The target is a dimerisation and phosphoacceptor domain from a signal transduction histidine kinase of the bacterium Alienimonas. Histidine kinases are sensor proteins that bacteria use to pass signals into the cell, and domains of this kind pair two kinase chains and carry the histidine that accepts phosphate.

Target sequence: MSLPPASPDPDRLRQLGHDVKTYLGIVTMGLELLPALRDDPAQFDAMLAEIRSEGIAPLRELVAELAGDAAA

The binder is a nanobody, a single antibody domain that usually reads its target through three loops, CDR1, CDR2 and CDR3. Its residues are numbered sequentially along the chain shown.

Starting nanobody sequence: QVQLVESGGGLVQAGGSLRLSCAASGFISEASWTHWYRQAPGKEREWVAAITYDGRSKHYADSVKGRFTISRDNAKNTVYLQMNSLKPEDTAVYYCNVAQIGEDLGVEDYWGQGTQVTVSA

The site is a mostly helical face of the target. Greasy side chains (L24, M29, L33, L37, M47) run through it, and charged ones stand around them: K21, E32 and E50 on helices, D40 in a loop. In the starting design, binder W47 and H59 cover the L33 region, I101 sits among K21, L24, G25 and M29, E103 forms a salt bridge with K21, and K65 forms one with D40. All structures and all changes in binding described here are a computational model's predictions; none has been observed in an experiment.

Start with CDR3, where binder L105 makes only light contact with target K21 and L24. For predicted binding to the target, is the L105F variant an upgrade or a downgrade? Neither; the model calls it a sideways move, and the starting design stays the incumbent. F105 reaches V20, K21 and L24 more fully, while binder E30 loses its hydrogen bond to H18. Perhaps the larger greasy surface gains about as much as is lost elsewhere.

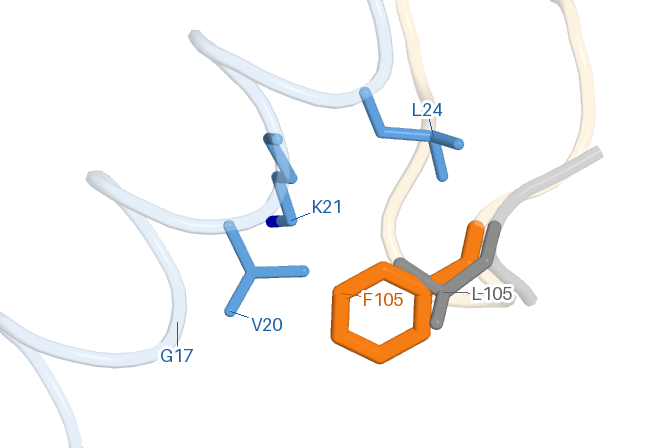
Close-up of L105F with target residues G17, V20, K21 and L24; the old side chain is gray, the new one orange and the target blue. These views use one predicted model apiece and draw its polar contacts as dashes; the text follows the consensus of the predictions, so the two can differ.

In CDR1, binder A31 lies against target K21 and T22. Categorise A31S: predicted to be affinity-enhancing, affinity-reducing or affinity-neutral? Affinity-enhancing, by a clear margin, so the design with S31 becomes the incumbent. S31 keeps K21 but gives up T22, and neighbouring W33 picks up I26. These contacts don't fully account for the gain; a small polar side chain may simply be more at ease beside this partly polar surface.

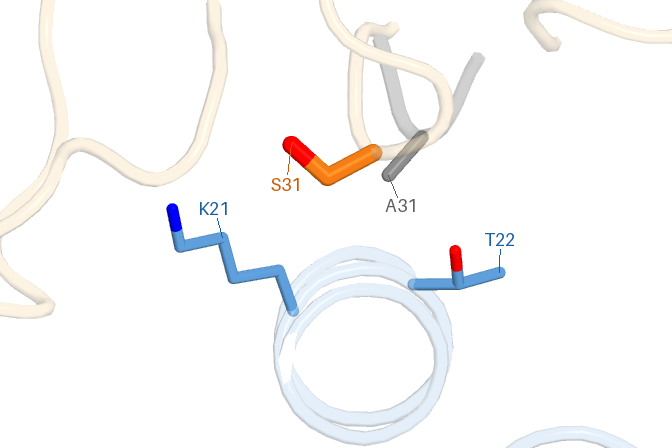
Close-up of A31S with target residues K21 and T22.

Binder E103, in CDR3, holds a salt bridge with target K21. Does E103D reduce predicted binding to the target? No, binding is expected to hold at about the same level, and the incumbent is unchanged. D103 makes the same salt bridge with K21. Aspartate is one carbon shorter but carries the same negative charge, which is probably what matters here.

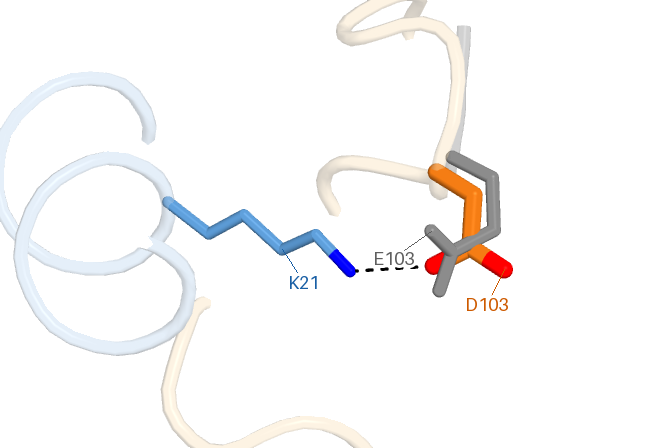
Close-up of E103D with target residue K21.

Back at position 105, the incumbent's leucine rests on target K21. Is the L105P variant predicted to be the better binder here? No, it is predicted to be worse, and the incumbent stays. P105 has no lasting contact with the target, and I101 loses K21, though V107 gains M29. Proline's rigid ring probably suits this stretch of loop poorly.

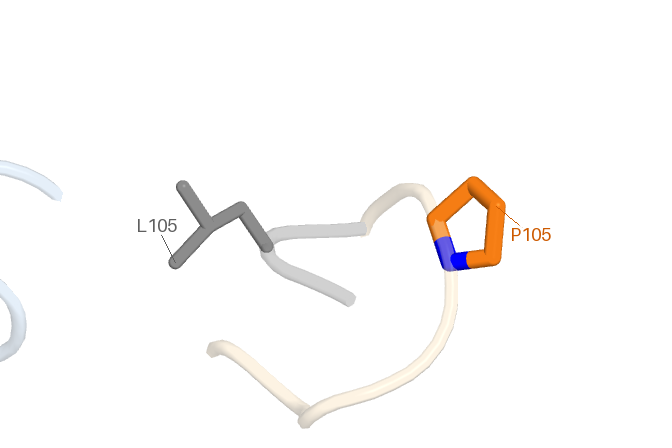
Close-up of L105P, with the old binder laid onto the new pose; no target residue is close enough to be drawn.

Three substitutions now arrive together: T52Y/I101L/L105A. In the incumbent, T52 grazes target E50, I101 nestles among K21, L24, G25 and M29, and L105 touches K21. Is this variant a predicted upgrade or downgrade? A downgrade, and a large one, so the incumbent remains. The model can't settle on how this design sits, so no new contacts can be read. Trimming L105 to alanine removes greasy surface, but the three changes can't be told apart.

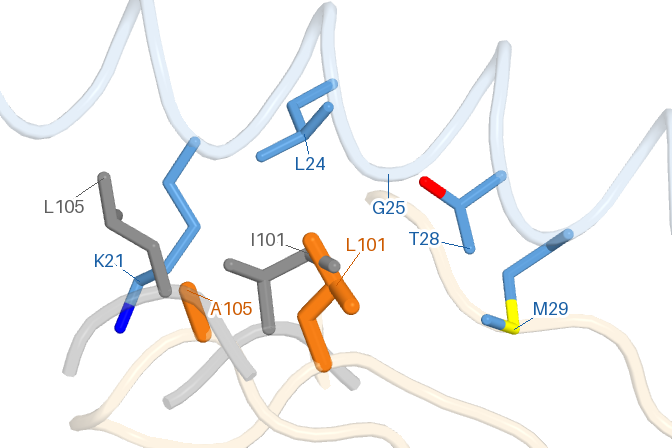
Close-up of I101L and L105A with target residues K21, L24, G25, T28 and M29.

Another CDR3 trio is I101M/G102S/V107E. I101 has the contacts just described, G102 lightly meets target K21, and V107 brushes T28 and M29. Categorise it: predicted affinity-enhancing, affinity-reducing or affinity-neutral? Strongly affinity-reducing; the incumbent holds its place. M101 keeps L24 and G25 and adds T28 but loses K21 and M29, S102 touches nothing lastingly, and S31 and W33 each lose a contact. E107 lies against T28 and M29 but close to target E32, where two negative charges should repel. That is a likely contributor, though not an isolated one.

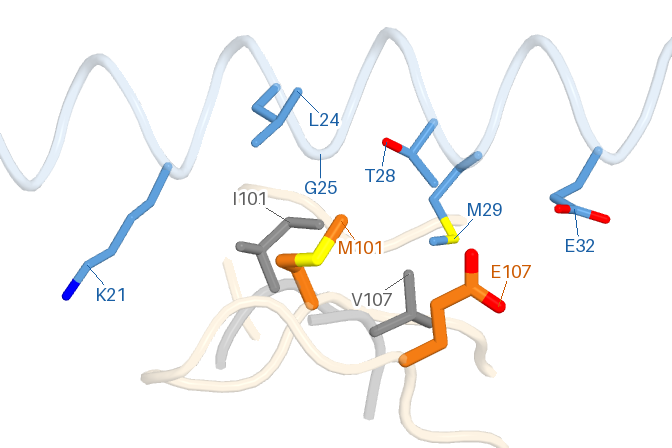
Close-up of I101M and V107E with target residues K21, L24, G25, T28, M29 and E32.

In CDR1, the incumbent's W33 spreads over target I26, M29, G30 and M47. Does W33R reduce predicted binding to the target? No, it is predicted to increase it, and the design with R33 becomes the incumbent. R33 still lies along M29 and M47, adds L33, and forms a salt bridge with E50. E30 and S31 now engage T22, while H59 gives up its hydrogen bond to E50. The likeliest gain is a positive charge facing E50, on a side chain long enough to keep greasy contact too.

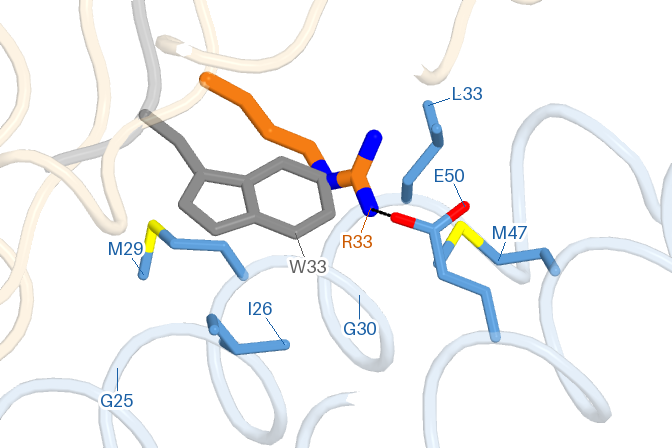
Close-up of W33R with target residues G25, I26, M29, G30, L33, M47 and E50.

Next comes R33K/S57L/L105N. R33 has the contacts just gained, S57 hydrogen-bonds to target E50, and L105 rests on K21 and L24. Is this variant predicted to be the better binder? No, it is predicted to be far worse, and the incumbent stays. The model finds no reliable placement for the design, so the new side chains can't be read. Leucine at 57 can't hydrogen-bond to E50 through its side chain, and asparagine at 105 is less greasy, but nothing separates the three.

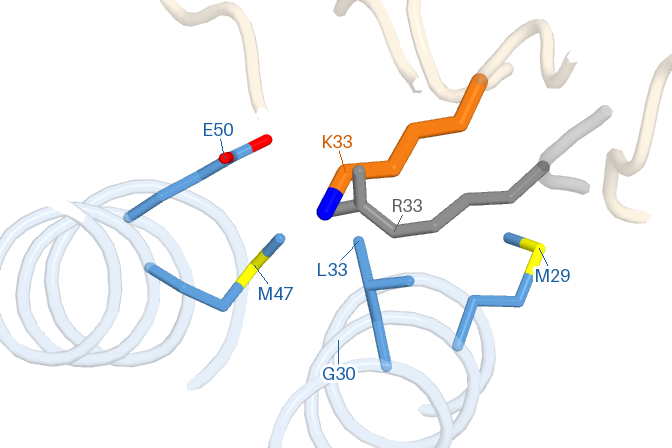
Close-up of R33K with target residues M29, G30, L33, M47 and E50.

Consider E30D/H59R/I101E. E30 hydrogen-bonds to target H18 and T22; H59 packs among L33, L37 and M47 and hydrogen-bonds to Q43; I101 lies on G25, T28 and M29. Is the variant a predicted upgrade or downgrade? A steep downgrade, leaving the incumbent in place. D30 gains a salt bridge with K21, and R59 gains one with E50. E101, however, loses its greasy contacts and sits near E32, another negative charge. That may outweigh the new salt bridges, though the blame can't be assigned.

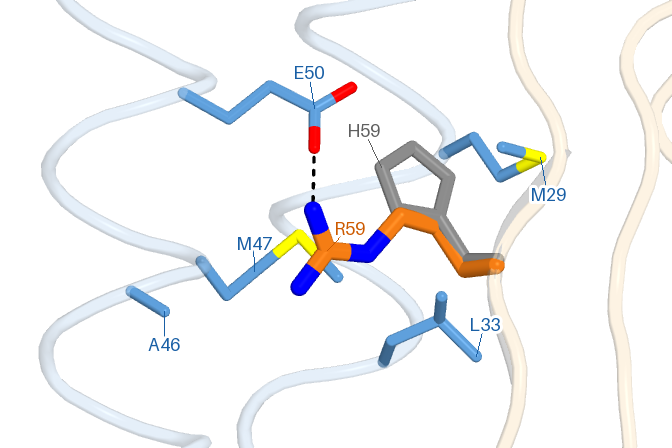
Close-up of H59R, with the old binder laid onto the new pose and target residues M29, L33, A46, M47 and E50.

The incumbent's S31 now sits against target T22, G25 and I26. Categorise S31F: predicted affinity-enhancing, affinity-reducing or affinity-neutral? Affinity-reducing, by a large margin, so S31 stays in the incumbent. The model arrives at no dependable pose, so no contacts of F31 can be described. The bulky ring is probably too large for a spot that serine fills.

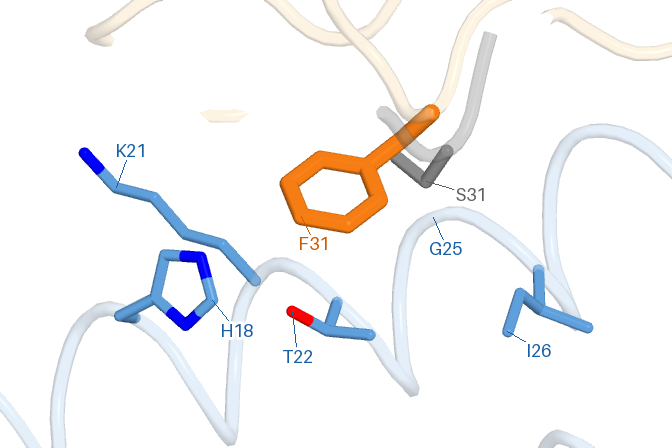
Close-up of S31F with target residues H18, K21, T22, G25 and I26.

R33 is then changed alone. In the incumbent it lies on target M29, L33 and M47 and pairs with E50. Does R33Y reduce predicted binding to the target? Yes, it is predicted to cut it heavily, and the incumbent keeps its arginine. Y33 covers M29, G30, L33 and M47, so greasy contact survives, but the salt bridge with E50 is gone. Losing the positive charge is the likely cost.

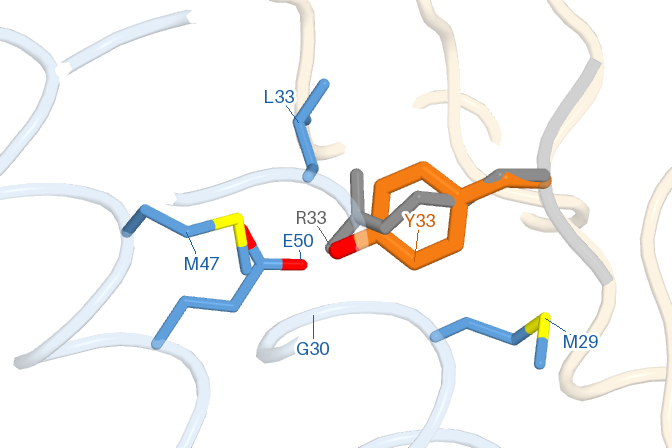
Close-up of R33Y with target residues M29, G30, L33, M47 and E50.

A50I/H59L/I101A alters CDR2 and CDR3 together. A50 touches target L33, H59 has its L33, L37 and M47 contacts plus the hydrogen bond to Q43, and I101 lies on G25, T28 and M29. Is this variant predicted to be the better binder? No, it is predicted to be far worse, and the incumbent remains. With no trustworthy pose, there are no new contacts to read. Leucine at 59 can't make a side-chain hydrogen bond and alanine at 101 offers less greasy surface, but the parts aren't isolated.

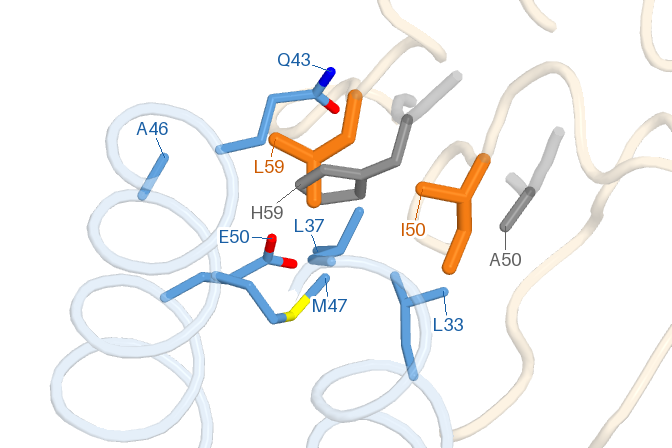
Close-up of H59L and A50I with target residues L33, L37, Q43, A46, M47 and E50.

In CDR2, binder S57 hydrogen-bonds to target E50. For predicted binding, is the S57E variant an upgrade or a downgrade? A downgrade, and a severe one; the incumbent is untouched. E57 still lies against E50, but the hydrogen bond is lost, and so is R33's contact with L33. Two negative charges side by side probably repel each other.

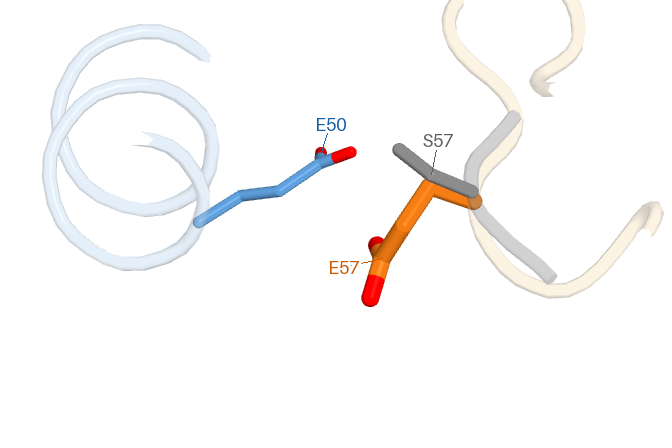
Close-up of S57E with target residue E50.

Deeper in CDR1, H35 just grazes target L33. Categorise H35F: predicted affinity-enhancing, affinity-reducing or affinity-neutral? Affinity-neutral, so the incumbent carries on with H35. F35 lies against M29, and A99 regains M29 while S31 and I101 regain K21. In exchange, E30 and S31 let go of T22. The gains and losses seem roughly to cancel.

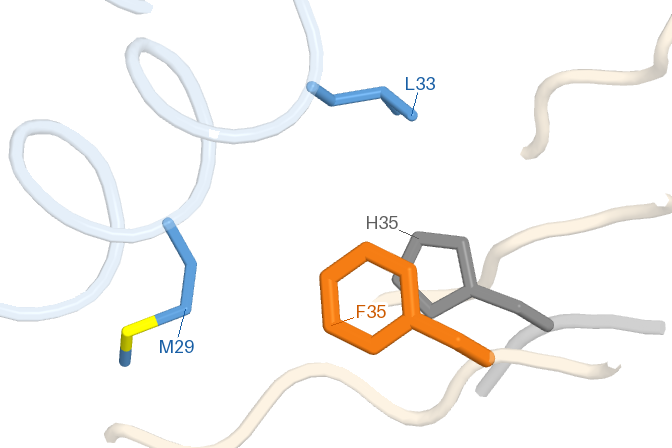
Close-up of H35F with target residues M29 and L33.

L105, resting on target K21 and L24, is tested once more. Does L105I reduce predicted binding to the target? No, binding is predicted to hold, and the incumbent is kept. I105 touches the same two residues. Isoleucine and leucine have the same size and greasiness, which probably explains the small effect.

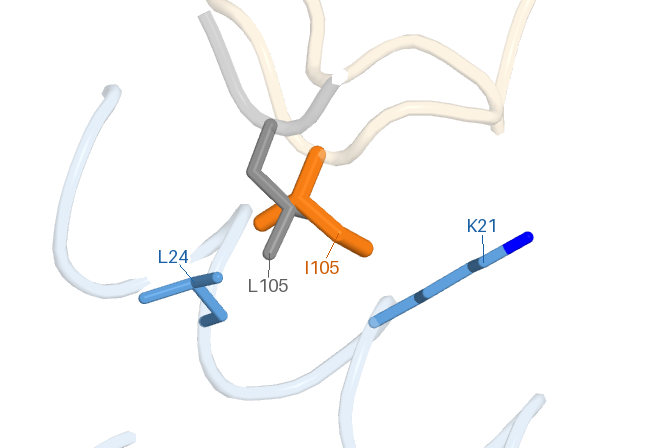
Close-up of L105I with target residues K21 and L24.

S31 still lies against target T22, G25 and I26. Is the S31T variant predicted to be the better binder here? No, it is predicted to be worse, so serine stays in the incumbent. T31 keeps all three neighbours, yet E30 loses its contacts with H18 and T22. Threonine is polar like serine but slightly larger, and even that extra bulk may disturb the fit.

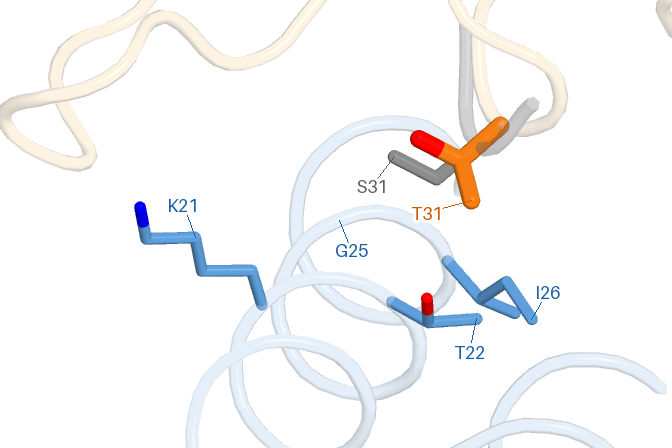
Close-up of S31T with target residues K21, T22, G25 and I26.

The same serine is replaced by a large side chain that also has a hydroxyl. Is the S31Y variant a predicted upgrade or downgrade? A downgrade, again a large one, and the incumbent stands. Y31 keeps T22 but loses G25 and I26; E30 lets go of T22, and R33 of L33. A hydroxyl alone doesn't seem to rescue a bulky ring here, so size is the probable problem.

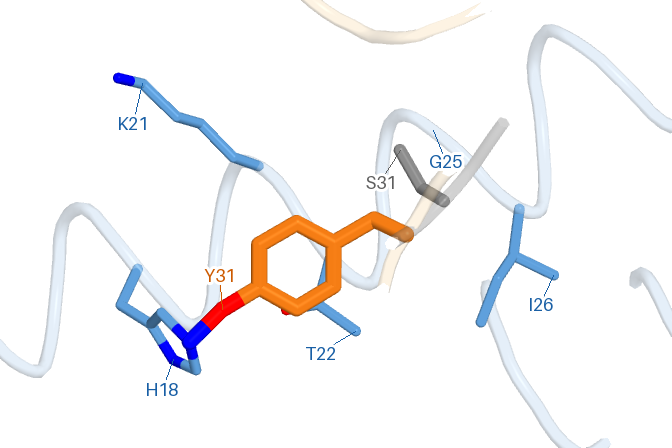
Close-up of S31Y with target residues H18, K21, T22, G25 and I26.

The last design is E30S/T52N/I101L. In the incumbent, E30 hydrogen-bonds to target H18 and T22, T52 grazes E50, and I101 lies on G25, T28 and M29. Categorise it: predicted affinity-enhancing, affinity-reducing or affinity-neutral? Affinity-enhancing, by a clear margin, so it becomes the incumbent. S30 only skims T22, N52 still grazes E50, and L101 gains L24 while losing M29, which R33 loses too. With bonds given up, the contacts don't explain the gain, and no single substitution can claim it.

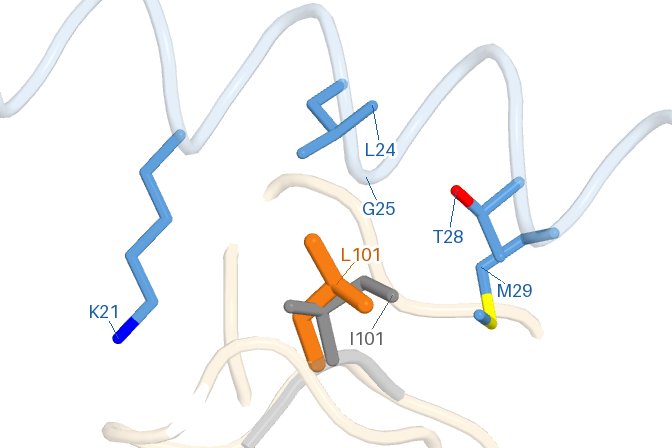
Close-up of I101L with target residues K21, L24, G25, T28 and M29.

That last design is the overall best, predicted to bind far better than the starting nanobody. It carries E30S, A31S, W33R, T52N and I101L.

Final nanobody sequence: QVQLVESGGGLVQAGGSLRLSCAASGFISSSSRTHWYRQAPGKEREWVAAINYDGRSKHYADSVKGRFTISRDNAKNTVYLQMNSLKPEDTAVYYCNVAQLGEDLGVEDYWGQGTQVTVSA

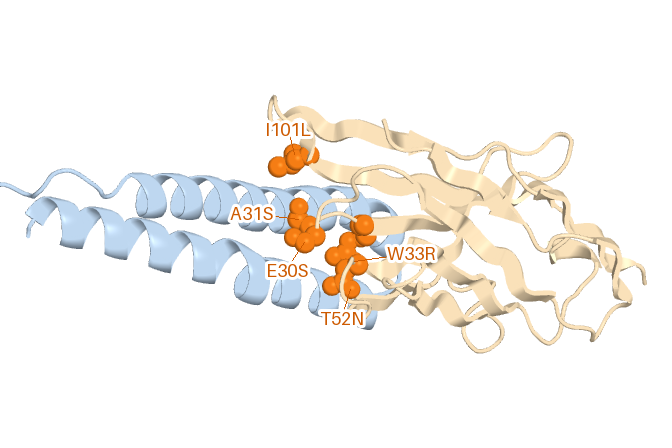
The whole final complex, with the target pale blue, the binder pale orange and the side chains that differ from the start shown as orange spheres.

What, then, does this target want from a binder? The predictions favor a greasy centre with charges matched around it. At position 33 they favor arginine, which reaches E50 while lying along L33 and M47; tyrosine keeps the greasy contact but loses the charge and fares far worse. Lysine there was tried only in company, so it remains unsettled. Position 57, also facing E50, favors a small neutral hydrogen-bonding residue such as serine and should not be acidic. Position 31 favors serine: alanine and threonine are predicted to be weaker, and the large rings much weaker.

In CDR3, position 103 wants a negative charge for K21, and either acid serves. Position 105 accepts leucine, isoleucine or phenylalanine but not proline. Position 101 appears to want a greasy side chain near L24, G25 and T28; leucine belongs to the best design but also to one that failed, so its own effect is open. An acid at 101 or 107, near E32, looks unwise, though each was tried only alongside other changes.

W47 and H59 cover the greasy patch around L33 and L37, and K65 pairs with D40. W47 and K65 were never varied, and H59 only in combinations, so keeping them is the cautious choice.